A helical minibinder against an archaeal flavodoxin-like protein

The surface covered by the binder is made mostly of loops. One carries a tyrosine and a pair of glycines, another is long and rich in leucine, and beside them lie a short hydrophobic helical stretch and a few charged side chains. The target is a flavodoxin-like domain-containing protein from Euryarchaeota, and the 67-residue binder lays two helices across it.

Target sequence: MKTIIIYKSYHHMNTEKVARAMAETMNATLVRVEDVKPGELEGYELVGFGSGIYGGKTHRDILKLVDEIDPMDKKVFIFSTSGIHGENYHDLLIEKLKFKGAEIMGEFNCPGEVRPLGLNLDLKGPLGWFMGKNKGHPNEMDLNNARIFAESIIKS

Starting binder: QNYPEGNFTREELQAELQASAEKSKARIDEAYETYSDEEELEAAIHEIFREFSDYVEYMQMEYLENQ

Here is the predicted structure of the unmutated complex.
Amino acid sequence: MKTIIIYKSYHHMNTEKVARAMAETMNATLVRVEDVKPGELEGYELVGFGSGIYGGKTHRDILKLVDEIDPMDKKVFIFSTSGIHGENYHDLLIEKLKFKGAEIMGEFNCPGEVRPLGLNLDLKGPLGWFMGKNKGHPNEMDLNNARIFAESIIKS
Amino acid sequence: QNYPEGNFTREELQAELQASAEKSKARIDEAYETYSDEEELEAAIHEIFREFSDYVEYMQMEYLENQ
């Protein structure tokens, strides 16, 4: 199944690590959302979309790309990294993809390290623990889980 | 939480995140006083962490995108 993975990643490259592990497993083309060209999706049967979570949802550049693409008859999957587990992170992106006619094959989320841009925050008690708990994530177990997920998508 | 848009300085980002951290700490303290049931307390704490994490990540994104 010819696959492209489109992602947005920043600081620490949390989502990029996951995207690369999936792309390697799926033999997929890997592209940053800002580098997607008009018509680039036409040759692909399976499209992955991934980012960190911002304000409880997928990055706005991914959402905007989906708004701008033509209706498609393609299979899609969604992935993210986040500082904490949450439900419904992908709901808006899924809604937009379904509106475009895409078939949702699955969703994946794993921990990613949360670090405030070198800022001097005075974090006390539980917040100090919370901000440090994901150090080193995505780790090798997370990346293996992403590979297992990617294999399940190809086999479905 | 409100998700501010537009440019802000690094100092404004720090002040805003620090204020959000202090507010979240106060909410955690209140949750320990409010809930005696372990499951209800854990759910309340998880939600406070989630809202804080979502806000931190959004504010950092907005800061980076407007530089």
């Amino acid at each position: 199944m010819k696959t492209i993975i489109i992602y947005k990643s920043y600081h620490h490259m949390n989502t990029e690590k996951v995207a690369r592990a999936m792309a390697e497993t799926m033999n997929a083309t890997l592209v940053r959302v800002e580098d997607v060209k008009p018509g680039e999706l036409e040759g692909y049967e399976l499209v992955g979309f991934g980012s960190g979570i911002y304000g409880g949802k997928t990055h706005r550049d991914i959402l905007k790309l989906v708004d701008e693409i033509d209706p498609m008859d393609k299979k899609v999957f969604i992935f993210s990294t986040s500082g904490i587990h949450g439900e419904n992170y992908h709901d808006l992106l899924i809604e937009k993809l379904k509106f475009k006619g895409a078939e949702i094959m699955g969703e994946f989320n794993c921990p990613g390290e949360v670090r405030p841009l070198g800022l001097n925050l005075d974090l006390k008690g539980p917040l100090g623990w919370f901000m440090g708990k994901n150090k080193g994530h995505p780790n090798e177990m997370d990346l293996n889980n992403a590979r297992i997920f990617a294999e399940s998508i190809i086999k479905s | 939480q409100n998700y501010p848009e537009g440019n802000f300085t690094r100092e404004e980002l720090q002040a805003e995140l620090q204020a959000s951290a202090e507010k979240s700490k106060a909410r955690i303290d209140e949750a320990y006083e409010t809930y005696s049931d372990e499951e209800e307390l854990e759910a309340a704490i998880h939600e406070i962490f989630r809202e804080f994490s979502d806000y931190v990540e959004y504010m950092q994104m907005e800061y980076l995108e407007n530089q």

All structures and binding outcomes here come from prediction, and none has been measured. Mutations are always in the binder. Each mutant is built on and compared with the working design, meaning the best one so far.

We begin with Y3M/L17I. The binder's Tyr3, in its N-terminal loop, rests against target Gly55, and its Leu17, in the first helix, meets target Leu121. Binding is predicted to suffer, and the starting design stays. Ile17 still reaches Leu121, but Met3 finds no stable partner, and the backbone hydrogen bond from binder Asp54 to Gly55 disappears. Losing the ring near that glycine may be the cost, though the two mutations are not separated.

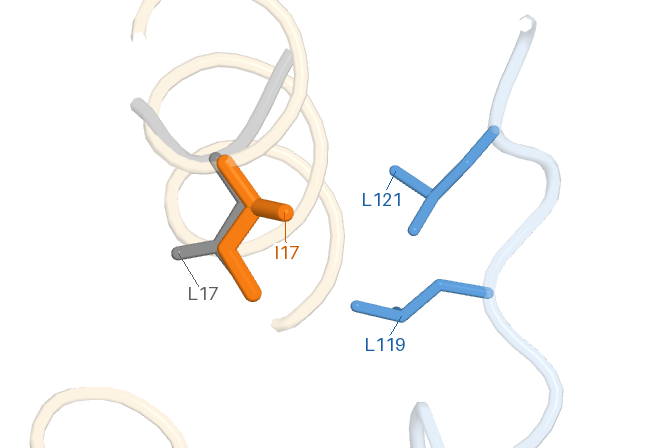
L17I beside Leu119 and Leu121, with the old side chain in gray, the new one in orange and target residues in blue. Dashes in these pictures mark polar contacts in a single prediction; the description keeps to bonds found in a majority of the models.

E62L replaces a glutamate in the second helix that forms a salt bridge with target Arg60. With this leucine introduced, modelled binding weakens sharply, and we keep the glutamate. Leu62 only grazes the arginine, and the binder's Tyr3, Phe49 and Phe52 each lose contact as well. The charge pair probably helps seat the whole helix, which a neutral side chain cannot do in the same way.

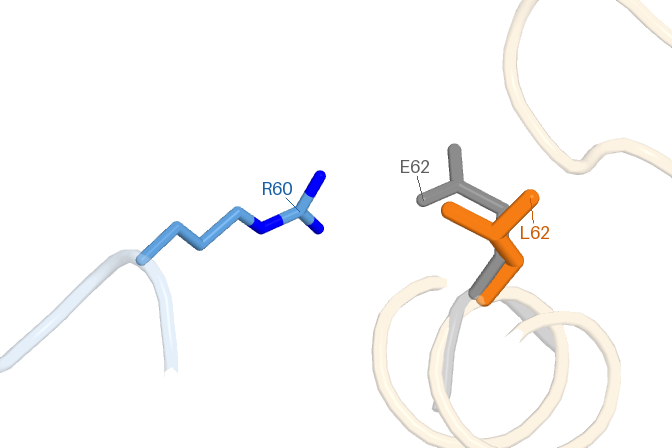
E62L and target Arg60.

Q14K alters a first-helix glutamine that lies against target Asn120 and hydrogen-bonds to its backbone. The computed verdict is steady binding, so the mutation is not adopted. Lys14 gives up that bond and leans on target Leu119, perhaps an even trade.

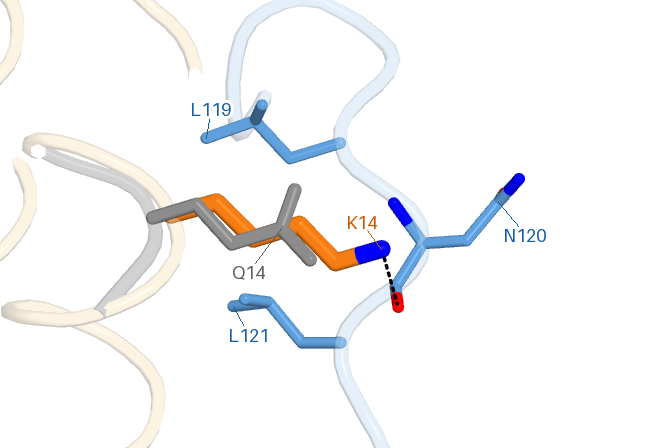
Q14K with target Leu119, Asn120 and Leu121.

Y58W enlarges a second-helix ring that only brushes target Tyr54, Gly55 and Arg60. The prediction is an improvement, and this becomes the working design. Trp58 settles against Tyr54 and Gly55, while binder Glu57 gains contact with target Val114. Glycine leaves its backbone exposed, and the broader indole probably covers that flat patch better than tyrosine does.

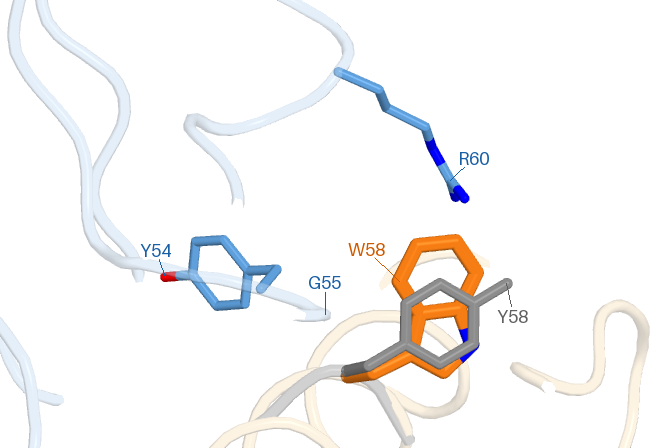
Y58W with target Tyr54, Gly55 and Arg60.

Q14K now returns on the Trp58 background, again replacing the glutamine bonded to target Asn120. The verdict is unchanged predicted binding, and Gln14 stays. This time the lysine both touches target Leu119 and keeps the backbone bond. Either long polar side chain seems adequate here.

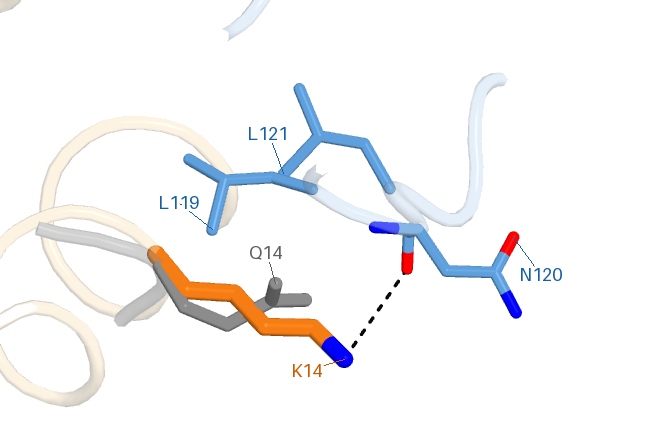
Q14K on the Trp58 background, with target Leu119, Asn120 and Leu121.

Q18F/F52V/Y63V spans both helices. Binder Gln18 hydrogen-bonds to the backbone of target Asp122, Phe52 sits against target Leu127, Phe130 and Met131, and Tyr63 touches target Leu117. Predicted binding suffers badly, and the mutant is dropped. Phe18 reaches target Leu121 and Leu123 but cannot make the hydrogen bond, Val52 retains only Leu127, and Val63 still meets Leu117. The binder's Gln14 also loses its bond, and its Ser24 and Ile28 come away from Leu127. Lost polar anchors and a thinner hydrophobic contact could both contribute.

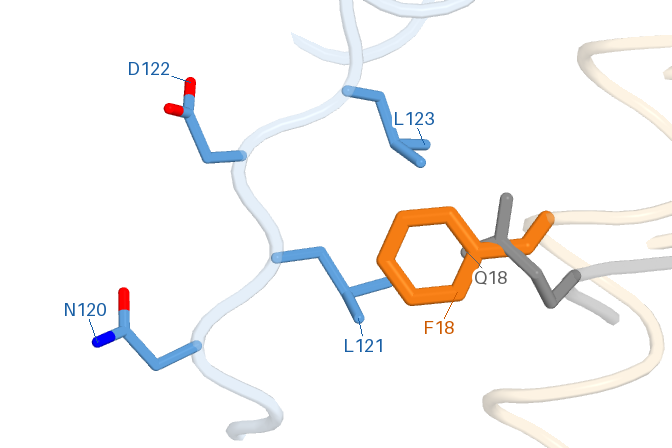
Q18F with target Asn120, Leu121, Asp122 and Leu123.

Q14F/M61E changes the glutamine at target Asn120 together with a second-helix methionine nestled among target Tyr10, Tyr54 and His59. With both introduced, binding is expected to be far weaker, and neither is kept. No reliable placement of the binder emerges, so there are no new contacts to read. Burying a carboxylate among those rings is plausibly costly, but Phe14 may share the blame.

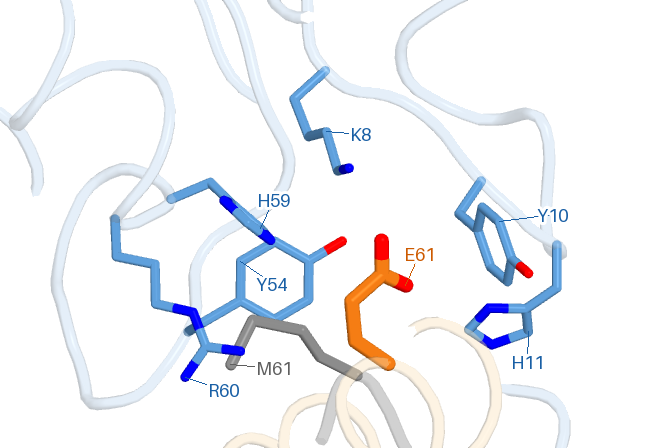
M61E with target Lys8, Tyr10, Tyr54, His59 and Arg60.

F52Q/E65P replaces the phenylalanine on the target's hydrophobic helical stretch and a glutamate near the binder's C-terminus. That glutamate pairs with target Lys8 and hydrogen-bonds to target Tyr10, although it is also close to the like charge of target Asp61. The computed verdict is much worse binding, and the working design stands. Gln52 touches only target Phe130, Pro65 holds nothing steadily, and the first helix's contacts rearrange. A polar amide is a poor match for a greasy patch, and proline removes the charge while probably disturbing the helix end.

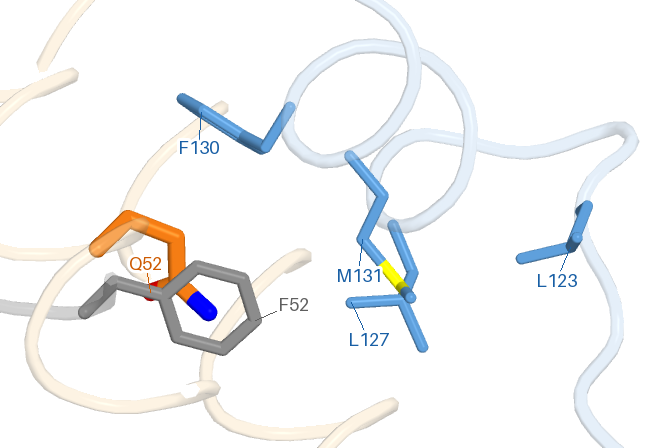
F52Q with target Leu123, Leu127, Phe130 and Met131.

R50K swaps a second-helix arginine lying against target Ile84. The predicted effect is a wash, and the arginine remains. Lys50 keeps Ile84 and adds target Gly86 and Tyr89, to no evident benefit. The aliphatic stem common to both residues may be all this site uses.

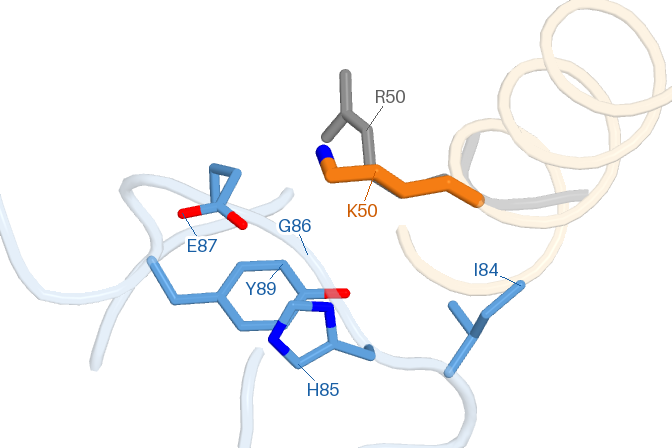
R50K with target Ile84, His85, Gly86 and Tyr89.

Y63M removes the ring beside target Leu117. The verdict is reduced binding in the model, so Tyr63 stays. The methionine moves over to target Leu119, while binder Arg10 loses its hydrogen bond to the Leu117 backbone and other first-helix contacts slip. New contacts from binder Phe49 and Ser53 to target Ile84 do not compensate. The tyrosine may help hold the binder in register with the leucine-rich loop.

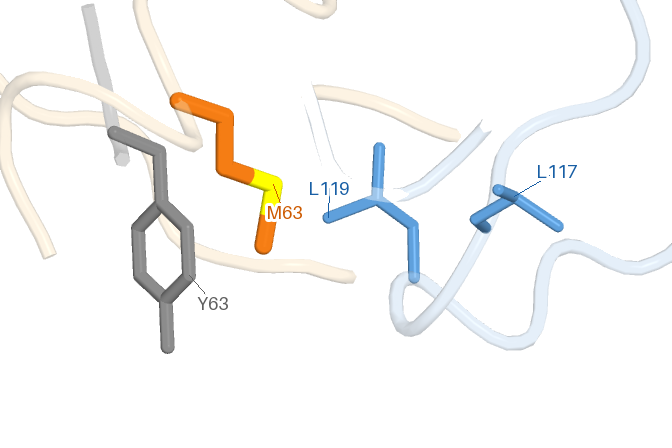
Y63M with target Leu117 and Leu119.

S53Y/D54N changes neighbors in the middle of the second helix. Binder Ser53 touches target Phe130, and binder Asp54 lies over target Gly55 and Gly56, with a backbone-to-backbone hydrogen bond to the former. Predicted binding improves, and both mutations join the working design. Tyr53 extends among target Ser82, Gly83, Ile84, Val114 and Phe130 and hydrogen-bonds to the Gly83 backbone, while Asn54 preserves the aspartate's contacts. Binder Gln60 gives up a bond to the backbone of target Arg115. Filling space that serine left empty is the likely gain, though removing the aspartate's charge could also matter.

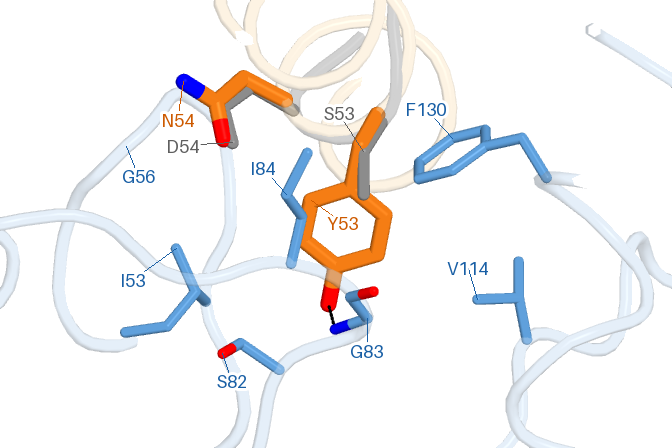
S53Y/D54N with target Gly56, Ser82, Gly83, Ile84, Val114 and Phe130.

W58Q/M61A alters the tryptophan over target Tyr54 and Gly55 and the methionine among target Tyr10, Tyr54, His59 and now Arg60. If these go in, predicted binding weakens greatly, so both are discarded. The model finds no dependable arrangement for the complex. Presumably shrinking both side chains strips too much cover from Tyr54 and its surroundings.

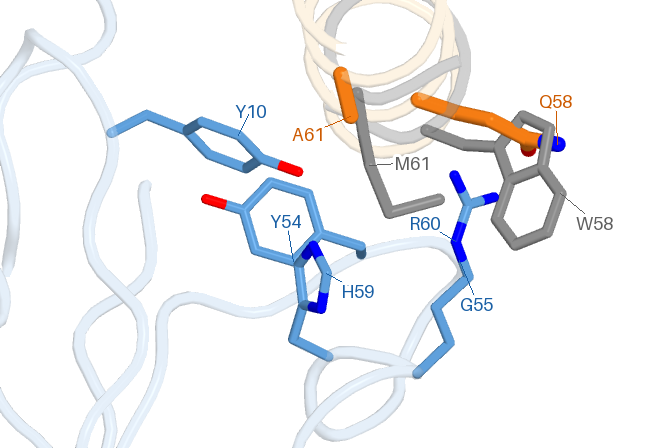
W58Q/M61A with target Tyr10, Tyr54, Gly55, His59 and Arg60.

M61L/E65L puts leucines in place of that methionine and of the glutamate bound to target Lys8 and Tyr10. The computed verdict is far poorer binding, and we keep the working design. Leu61 preserves the contacts with the target's rings, though not with Arg60. Leu65 touches Arg60 but forfeits the salt bridge and hydrogen bond. Those polar losses are the more visible explanation, although branching at position 61 may also fit badly.

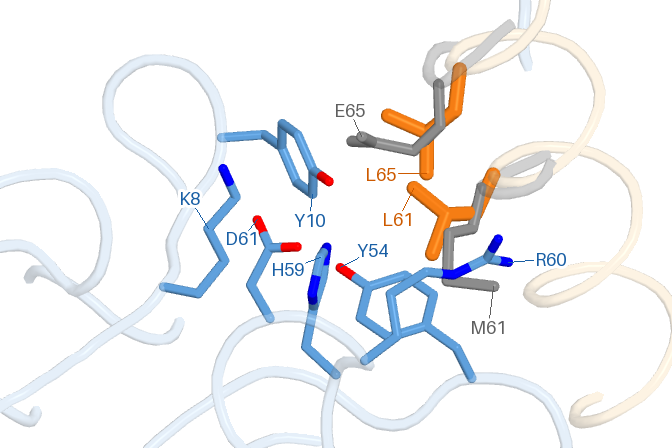
M61L/E65L with target Lys8, Tyr10, Tyr54, His59, Arg60 and Asp61.

E57M replaces a second-helix glutamate resting on target Tyr54. The prediction is essentially no change, and Glu57 is retained. Methionine meets the same ring, while binder Gln60 loses its bond to the backbone of target Leu117. Side-chain length seems more relevant here than charge.

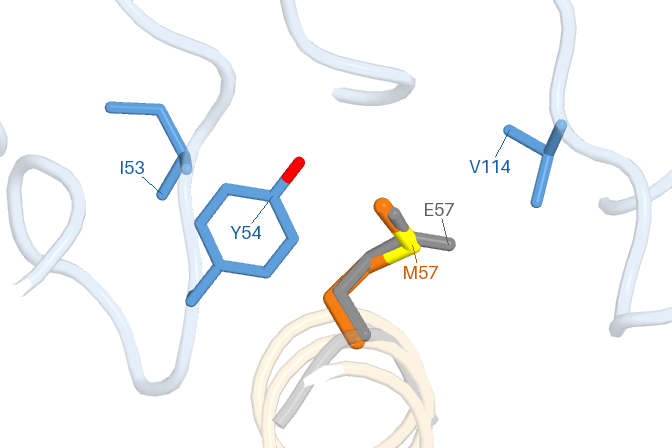
E57M with target Ile53, Tyr54 and Val114.

Q60Y/M61F/Y63R reworks a turn of the second helix. Binder Gln60 lies against target Pro116 and Leu117 and bonds to the latter's backbone, Met61 occupies its aromatic niche, and Tyr63 by now only skims Leu117. The verdict is greatly reduced predicted binding, and nothing is carried forward. The binder has no convincing docked position. Rigid rings may crowd sites suited to flexible chains, but we cannot single out one mutation.

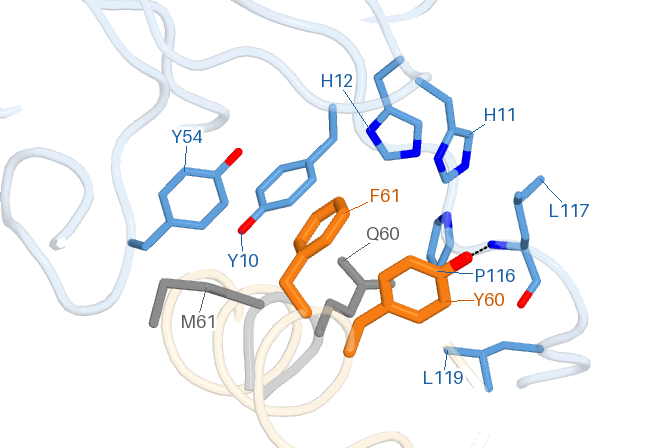
Q60Y/M61F with target Tyr10, Tyr54, Pro116, Leu117 and Leu119.

R10Q/F49L/V56L involves both helices. Binder Arg10 bonds to the backbone of target Leu117 and touches Leu119, Phe49 spreads across target Pro126, Leu127, Trp129 and Phe130, and Val56 scarcely reaches target Met131. Modelled binding improves, making this the working design. Gln10 does what the arginine did, Leu49 keeps only Phe130, and Leu56 now sits against Met131, which binder Phe52 releases. Binder Lys25 also gains target Pro126. Redistributing bulk along this hydrophobic stretch may give a better fit, but the contacts alone do not explain the gain or assign it to one mutation.

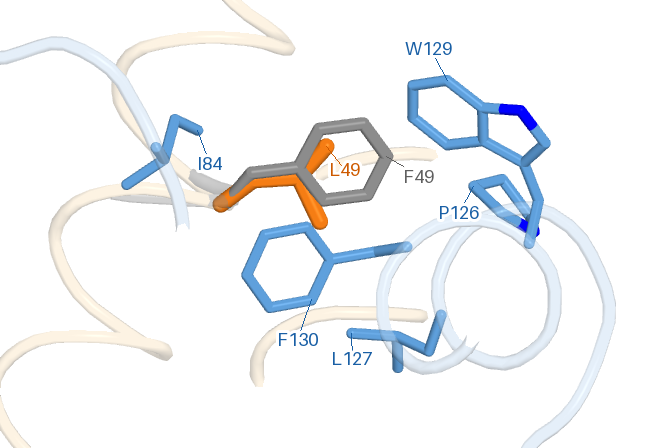
F49L with target Ile84, Pro126, Leu127, Trp129 and Phe130.

W58Y/E65R restores the original tyrosine in place of the tryptophan over target Tyr54 and Gly55, and reverses the charge facing target Lys8 and Tyr10. With this pair, binding is expected to weaken, and it is set aside. Tyr58 again makes only glancing contact. Arg65 loses the glutamate's partners and ends up beside the like charge of target Arg60. Both changes look unfavorable, and the first agrees with the earlier Y58W result.

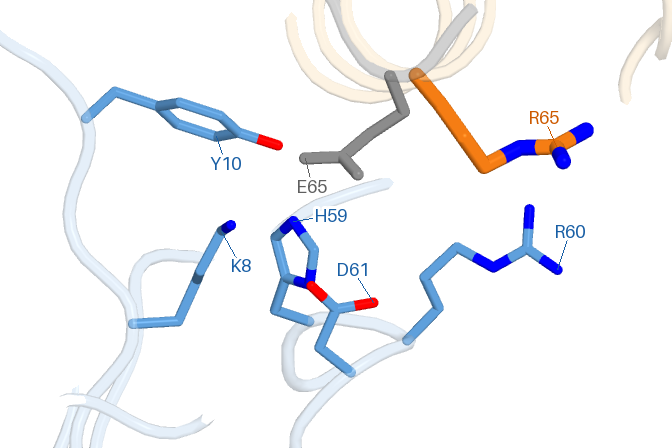
E65R with target Lys8, Tyr10, His59, Arg60 and Asp61.

Y3T shortens the N-terminal loop residue that rests on target Gly55. The computed verdict is worse binding, so Tyr3 stays. Threonine makes no lasting contact, and binder Lys25 loses target Pro126. Since methionine also failed to hold this spot, a flat ring seems to be what suits the glycine.

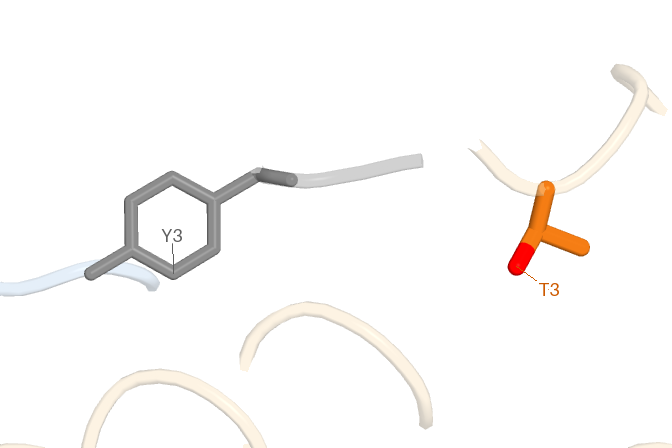
Y3T, with the old binder laid onto the new pose and no target residue near enough to draw.

The best design overall carries R10Q/F49L/S53Y/D54N/V56L/Y58W. It is predicted to bind far better than the starting design, with a confidently modelled interface.

Final binder: QNYPEGNFTQEELQAELQASAEKSKARIDEAYETYSDEEELEAAIHEILREFYNYLEWMQMEYLENQ

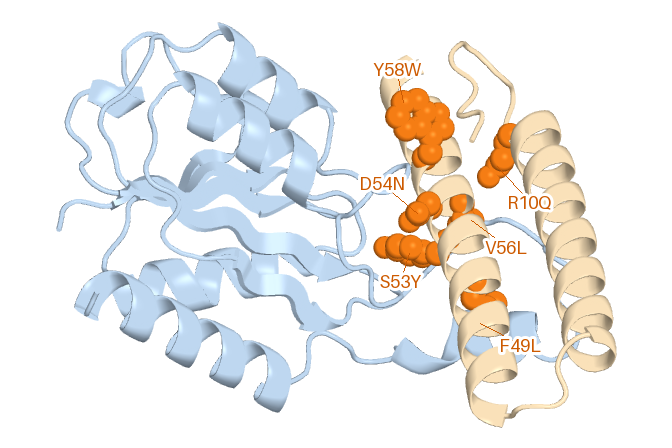
The whole final complex, with the target in pale blue, the binder in pale orange and the side chains that differ from the start as orange spheres.

For this target, the predictions favor aromatic cover around its Tyr54 and Gly55, supplied by tryptophan at binder position 58 and tyrosine at 3. They also favor a tyrosine at 53 reaching toward target Gly83, a gain seen together with Asn54. Against the target's Leu127, Phe130 and Met131, the preferred set is hydrophobic, with binder Phe52 flanked by leucines at 49 and 56. Along the leucine-rich loop, the best design uses glutamines at 10, 14, 18 and 60 to hydrogen-bond to the target backbone, and keeps tyrosine at 63.

Near the binder's C-terminus, the predictions favor Glu62 opposite target Arg60, Glu65 opposite target Lys8 and Tyr10, and a flexible Met61 among the target's rings. The evidence is most direct for Glu62, since 61 and 65 only ever change alongside other positions. Lysine at 14 or 50 and methionine at 57 are tolerated without predicted gain. The changes to avoid are neutralizing or reversing those C-terminal glutamates, replacing Met61, and trading the rings at 3, 52, 58 or 63 for smaller or nonaromatic side chains.